Student: The site on this lipase helper protein from Pseudopedobacter mixes lysines and arginines with aromatic and aliphatic side chains. How does a nanobody suit a surface both charged and oily?

Target: MKRFFVTASLAMGLLMSAYAQDQKPAVKIPYYSQEFLDELKATPEQKAAINKLMDDFKAESKKVKANTALSEDEKKAEIAKLTKDRTAAYYKVLNEEQNQYIKTKRKQLATEATQTN

Starting nanobody: EVQLLESGGGLVQPGGSLRLSCAASGRPVSELIMAWFRQAPGKERELVSEISLGGGITYADSVKGRFTISRDNSKNTLYLQMNSLKPEDTAVYYCNAIKFDDEYMNIYWGQGTLVTVSS

Here is the predicted structure of the unmutated complex.
């Protein structure tokens, strides 16, 4: 426990901020955003298909969350299945070049995170 | 969230074998796109192999036929079986996972495990 010591209010604030920044949070790509879809050069047809995937997932997730016959563990399992299906469908909407772009961006972001941290 | 812990690295002679493991926690590996990357000294991190959500697998050309990626859902673990190892396989090997939520592709990295292939 490297940081169990109590610190002064200013030092506490700085330590908590530095600690939060020293944590390695997930690198995030806003994959459904208009900006990212434009970056992928998604066609209007691809954007419409992707928007539909989001709408369908939201509707189905809401039904699962509202289902009082399911336990919390059962709800989590159903949401996980919906997420898996949605993610597979997302990649299926994209062409090979767009899928390769995402793979390249993942590598690029990993390199940048390593160097900037 | 998702935590990844690699193990199985070490020193091995050329032609030898190692199996790397990546224990995941926080989410089932079946909900993640998972991959192995490696970074040799002085080089950029590169993709070695990836398992997609649908189970499709890709390999870098340099490792095809020698490395096998797999996952065991019951142990929540990703593996990389490395056979016929060469000195150029020397690198820190990193486990990588992607979790999709409603807004983000969330990308997680392990700490890495060192593989040294040397006589």
């Amino acid at each position: 426990m490297k940081r169990f010591f109590v610190t002064a209010s200013l030092a506490m604030g700085l330590l908590m901020s530095a600690y939060a920044q020293d944590q390695k949070p997930a690198v995030k790509i806003p994959y459904y955003s208009q900006e990212f879809l434009d970056e992928l050069k998604a066609t209007p047809e691809q954007k419409a298909a992707i928007n539909k995937l989001m709408d369908d997932f939201k509707a189905e997730s809401k039904k699962v969350k509202a289902n009082t016959a399911l336990s919390e563990d059962e709800k989590k399992a159903e949401i996980a299945k919906l997420t898996k299906d949605r993610t597979a469908a997302y990649y299926k909407v994209l062409n090979e070049e767009q899928n390769q772009y995402i793979k390249t961006k993942r590598k690029q972001l990993a390199t940048e995170a390593t160097q900037t941290n | 969230e998702v935590q990844l812990l690699e193990s199985g690295g070490g020193l091995v002679q050329p032609g030898g074998s190692l199996r790397l493991s990546c224990a995941a926690s926080g989410r089932p590996v079946s909900e993640l796109i998972m991959a192995w990357f490696r970074q040799a000294p002085g080089k950029e991190r590169e993709l070695v192999s990836e398992i997609s959500l649908g189970g499709g697998i890709t390999y870098a050309d340099s490792v095809k036929g020698r490395f096998t990626i797999s996952r065991d859902n019951s142990k929540n673990t990703l593996y990389l079986q490395m056979n016929s190892l060469k000195p150029e396989d020397t690198a820190v090997y990193y486990c990588n996972a992607i979790k999709f939520d409603d807004e983000y592709m969330n990308i997680y990295w392990g700490q890495g495990t060192l593989v040294t292939v040397s006589s």

Tutor: We can compare candidates, each made by swaps in the current lead. All structures and outcomes here come from computation, not measurement. Numbering is sequential along each chain, not antibody-style.

Student: Take D101E in CDR3, where the aspartate's backbone hydrogen-bonds to target Tyr31 and Arg86.

Tutor: It ranks about the same, so the starting design stays. Glutamate only grazes Arg86, but binder Asp102 takes over those backbone bonds while losing its salt bridge. The rearrangements may cancel out.

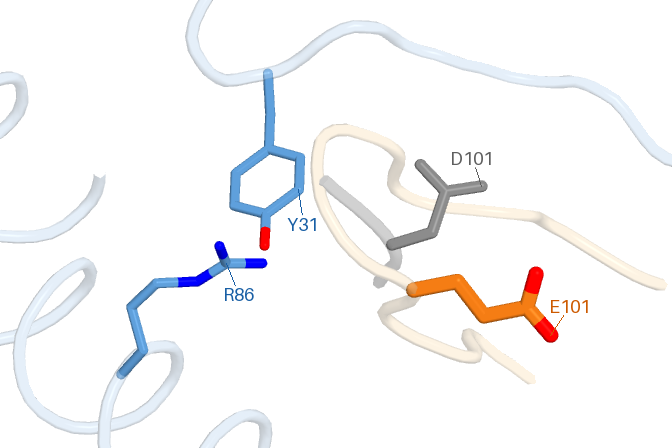
D101E near target Tyr31 and Arg86, with the old side chain gray, the new orange and target residues blue. In every panel, a dashed line is a polar contact in that particular model; the text follows the consensus of the predictions, so the two can differ.

Student: What about I107E? The isoleucine pairs backbones with target Val27 and rests against Val27 and Ile29.

Tutor: That ranks worse, and no reliable binding pose emerges. A charge probably suits those hydrophobic neighbors poorly.

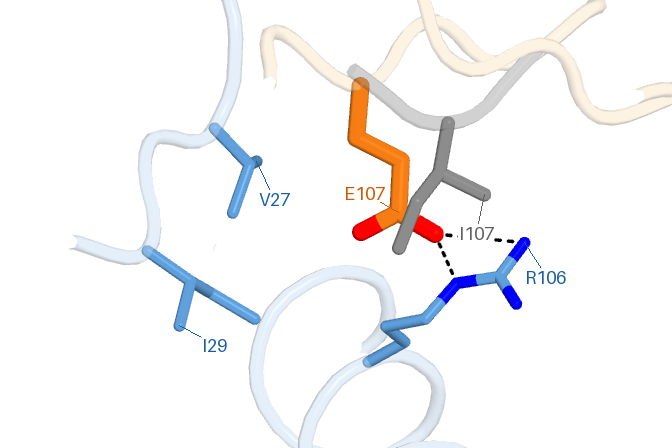
I107E beside target Val27, Ile29 and Arg106.

Student: And F100H+E103K+I107V? Phe100 lies against target Tyr31, Thr87 and Tyr91, Glu103 skims the target's Ile29 to Tyr32, and Ile107 sits as before.

Tutor: This candidate ranks better and becomes the current lead. Histidine keeps the ring contacts and adds a hydrogen bond to Tyr91, lysine remains peripheral, and valine preserves the backbone pairing. The new bond may help, but no swap is tested alone.

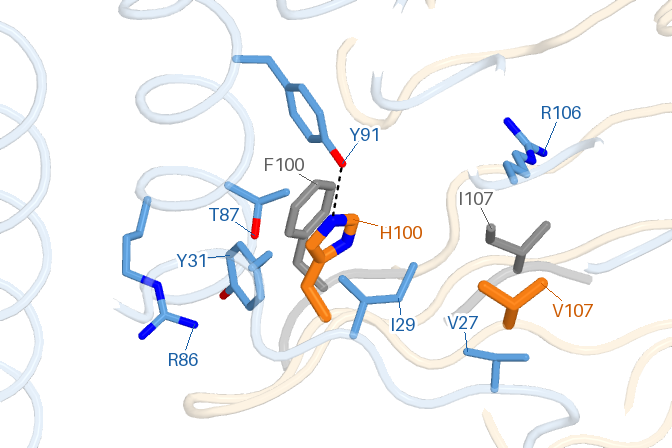
F100H and I107V among target Val27, Ile29, Tyr31, Thr87 and Tyr91.

Student: What does I98L do, where isoleucine leans on target Arg106?

Tutor: It is predicted to bind more tightly and is carried forward. Leucine touches the same arginine, so the contacts don't explain the gain; its different branching may fit better.

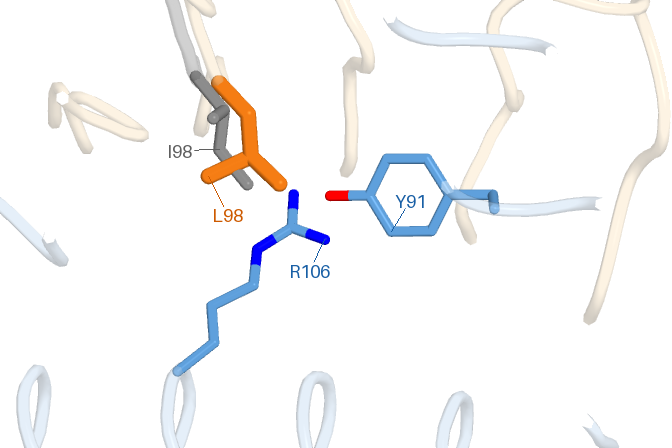
I98L near target Tyr91 and Arg106.

Student: Consider R27L+M105R+V107P. Binder Arg27 has no stable partner. Met105 pairs backbones with target Ile29 and touches Ile29, Tyr31 and Ile102, while Val107 pairs with target Ala26 and Val27.

Tutor: It ranks far worse, without a dependable pose. Proline lacks the amide hydrogen used in strand pairing, and arginine brings charge into a hydrophobic patch. Either could be responsible.

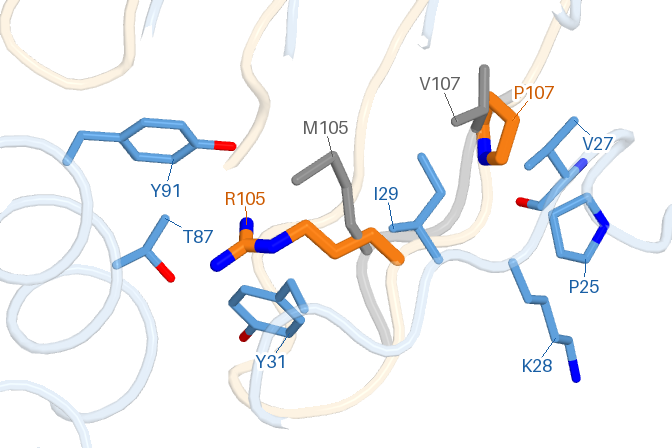
M105R and V107P, overlaid on the earlier pose, near target Val27, Ile29 and Tyr31.

Student: How about D101L, replacing the aspartate whose backbone bonds to target Tyr31 and Arg86?

Tutor: Predicted binding is far weaker. Those bonds survive, though binder Met105 loses target Ile102. Since glutamate is tolerated, negative charge near Arg86 may matter, or a polar residue may support the loop's shape.

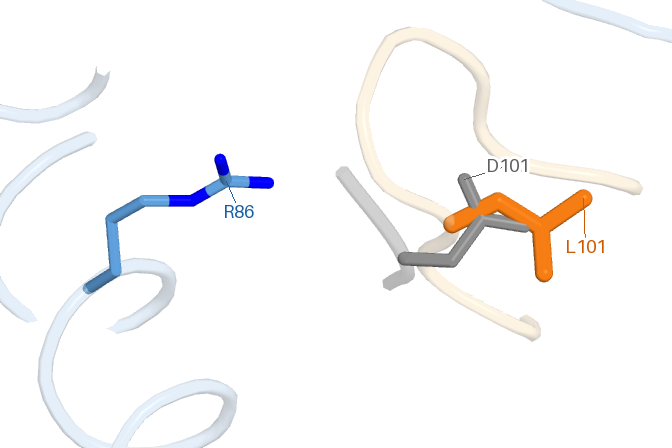
D101L beside target Arg86.

Student: Y104A removes a ring resting on target Lys28 and Pro30. What follows?

Tutor: The candidate ranks far worse. Alanine merely brushes that stretch, and probably cannot replace the broad surface a ring offers to proline and lysine's carbon chain.

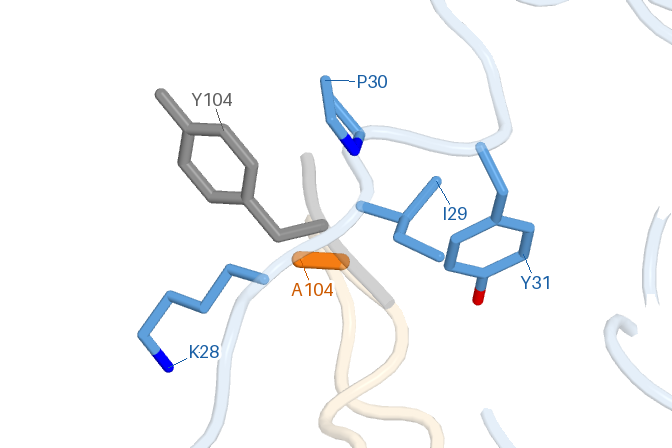
Y104A against target Lys28, Ile29, Pro30 and Tyr31.

Student: What of N96R+V107H+Y108F? Asn96 hydrogen-bonds to target Arg106, Val107 pairs with the target strand at Val27, and Tyr108 touches target Pro25.

Tutor: Together they rank far worse, leaving the pose uncertain. Arginine could repel Arg106, and histidine could disturb the strand packing, but their effects cannot be separated from the lost tyrosine hydroxyl.

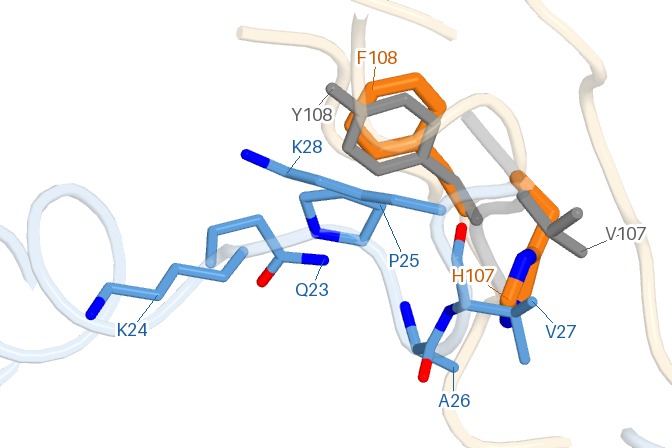
V107H and Y108F, overlaid on the earlier pose, along target Gln23 to Lys28.

Student: Suppose only Y108R changes that tyrosine on target Pro25.

Tutor: It is predicted to bind far more weakly. Arginine scarcely reaches target Ala26, suggesting that ring packing matters even at this edge.

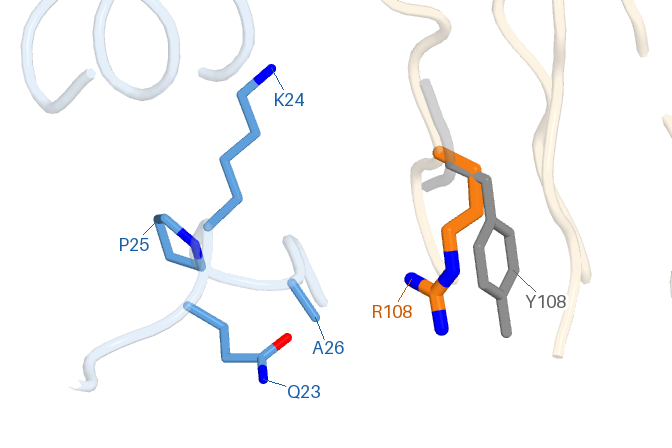
Y108R near target Lys24, Pro25 and Ala26.

Student: In CDR2, Glu50 forms a salt bridge with target Arg106. How does E50W fare?

Tutor: It ranks far worse, and no convincing complex is modelled. Tryptophan removes the complementary charge and adds bulk, and both may hurt.

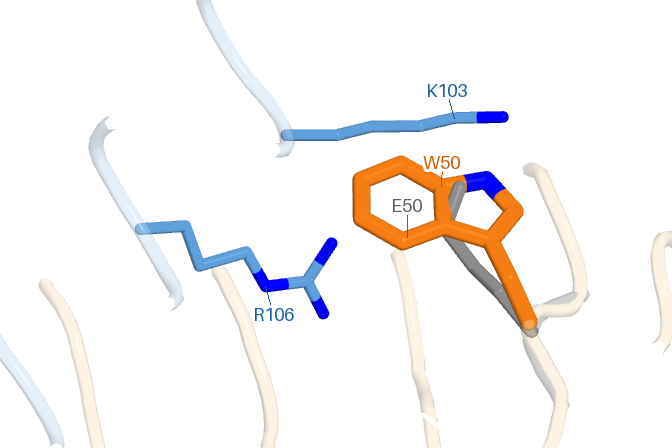
E50W, overlaid on the earlier pose, near target Lys103 and Arg106.

Student: And K99Y, where the lysine has no lasting target contact?

Tutor: This one ranks better and becomes the current lead. Tyrosine settles against target Thr83. New hydrogen bonds also join binder His100 to target Arg86, binder Asp102 to target Tyr32, and binder Asn106 to target Lys28. The ring may steady the loop while removing a positive charge near a basic surface.

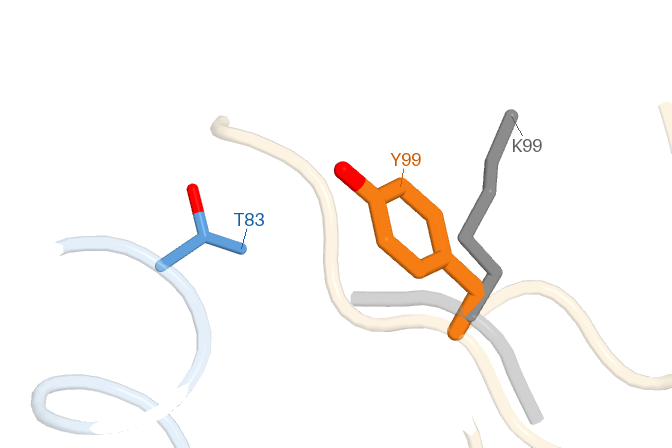
K99Y beside target Thr83.

Student: Take N96D+D101Q+K103M. Asn96 now just grazes target Arg106, Asp101 has its backbone bonds, and binder Lys103 skims target Ile29 to Tyr32.

Tutor: The combination ranks far worse. Asp96 gains a salt bridge to Arg106, and Met103 engages Tyr31 and Tyr32, but Gln101 loses steady contact and binder Tyr99 leaves target Thr83. Losing the acid at 101 is a plausible, unisolated cause.

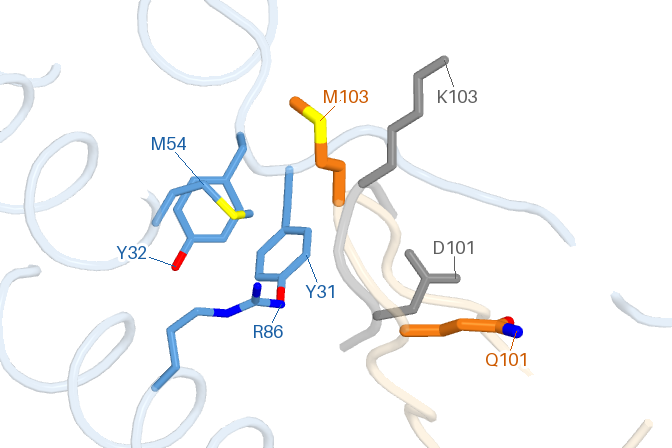
D101Q and K103M near target Tyr31, Tyr32 and Arg86.

Student: What happens with A35Q+L98Y+D101T? Ala35 has no regular partner, Leu98 rests on target Arg106, and Asp101 bonds to target Tyr31 and Arg86.

Tutor: Binding is predicted to be far weaker. Tyr98 adds contact with target Tyr91, and Thr101 keeps the backbone bonds, but binder Glu50 loses its salt bridge and Tyr99 its packing. Crowding around Arg106 or the missing acid could explain it.

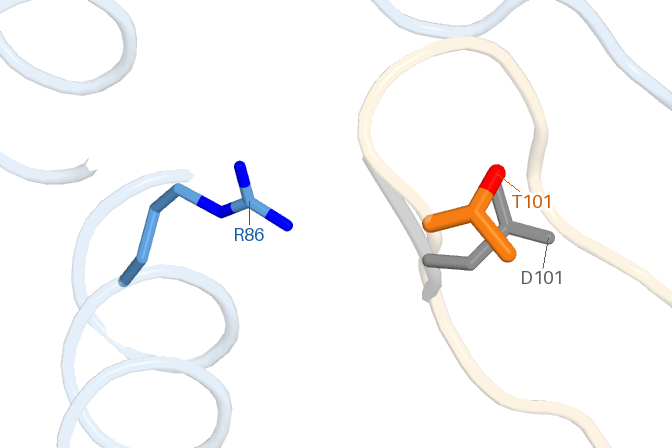
D101T beside target Arg86.

Student: How about T58Y, at a CDR2 threonine with no consistent target contact?

Tutor: The ranking is essentially unchanged, and the current lead stays. Tyrosine only brushes target Lys103, probably too lightly to matter.

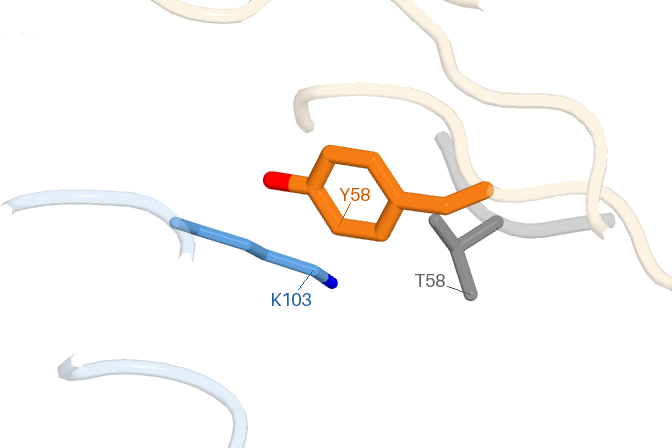
T58Y near target Lys103.

Student: And Y99R, replacing the ring on target Thr83?

Tutor: That ranks worse. Arginine finds no stable partner, while binder Asp102 loses its salt bridge to target Arg86 and binder Asn106 its bond to target Lys28. Like lysine, it seems a poorer fit than the ring.

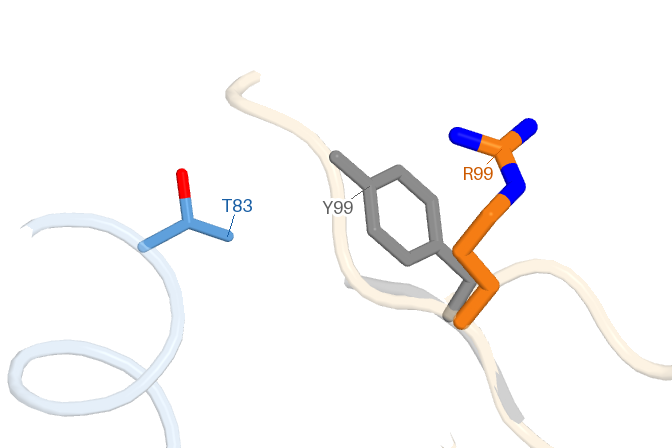
Y99R beside target Thr83.

Student: Consider L53D+M105A+V107E. Leu53 lies on target Lys84 and Thr87, Met105 on target Ile29, Tyr31 and Ile102, and Val107 on target Val27 and Arg106.

Tutor: The candidate ranks far worse. Backbone pairing persists and Glu107 forms a salt bridge with Arg106, yet Asp53 loses Thr87 and Ala105 no longer packs against Ile29 or Ile102. The added charges apparently cannot repay the lost hydrophobic contact.

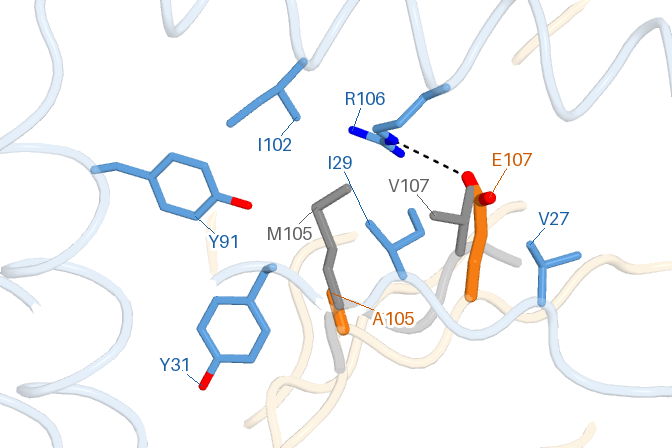
M105A and V107E among target Val27, Ile29, Tyr31, Ile102 and Arg106.

Student: What about N96F+D101I+Y104H? Asn96 grazes target Arg106, Asp101 makes its backbone bonds, and Tyr104 covers target Lys28, Ile29 and Pro30.

Tutor: It ranks far worse, with no trustworthy pose. Isoleucine may repeat leucine's problem at 101, and histidine offers a smaller ring, though the blame cannot be assigned.

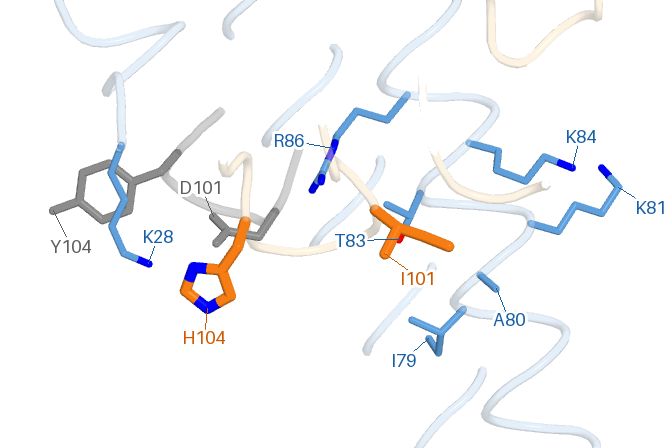
D101I and Y104H, overlaid on the earlier pose, with target Lys28, Thr83, Lys84 and Arg86.

Student: And L53R+L98I+Y108R? Leu53 touches target Lys84 and Thr87, Leu98 target Arg106, and Tyr108 target Ala26.

Tutor: This is predicted to bind far more weakly, and its placement is unreliable. Arginine at 108 and isoleucine at 98 each rank worse in earlier single comparisons, and Arg53 may also repel Lys84.

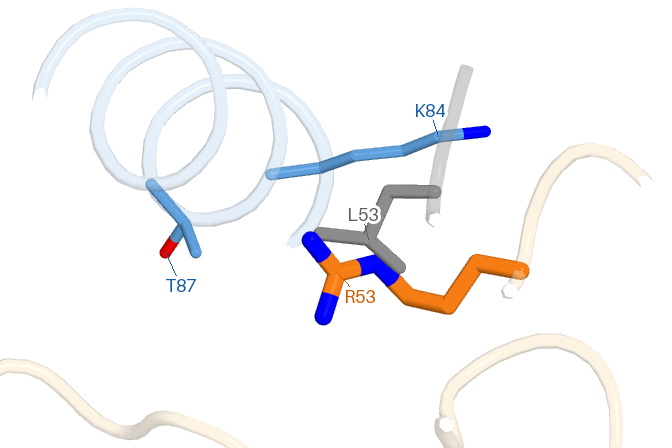
L53R near target Lys84 and Thr87.

Student: Which design comes out best overall?

Tutor: The one carrying I98L+K99Y+F100H+E103K+I107V. It ranks far better than the start, with a confidently predicted interface.

Final nanobody: EVQLLESGGGLVQPGGSLRLSCAASGRPVSELIMAWFRQAPGKERELVSEISLGGGITYADSVKGRFTISRDNSKNTLYLQMNSLKPEDTAVYYCNALYHDDKYMNVYWGQGTLVTVSS

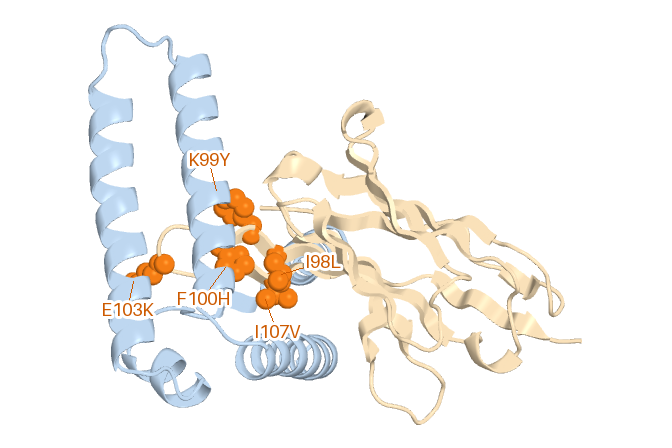
The final complex, with the target pale blue, the binder pale orange and changed side chains as orange spheres.

Student: So what does this target want?

Tutor: The predictions favor a CDR3 that pairs backbones with target Val27 and Ile29, using hydrophobic Met105 and Val107, flanked by tyrosines at 104 and 108. Against the target's helices, they favor Leu98 on Arg106, Tyr99 on Thr83 and a ring at 100 by Tyr91, with histidine coming from a combined swap. Binder acids are favored at 50, facing Arg106, and at 101, near Arg86, which Asp102 also engages.

They disfavor removing the acids at 50 or 101, stripping the ring from 104, and placing glutamate at 107 or arginine at 99 or 108. Even on this basic surface, candidates that gain a salt bridge while losing other contacts rank far worse.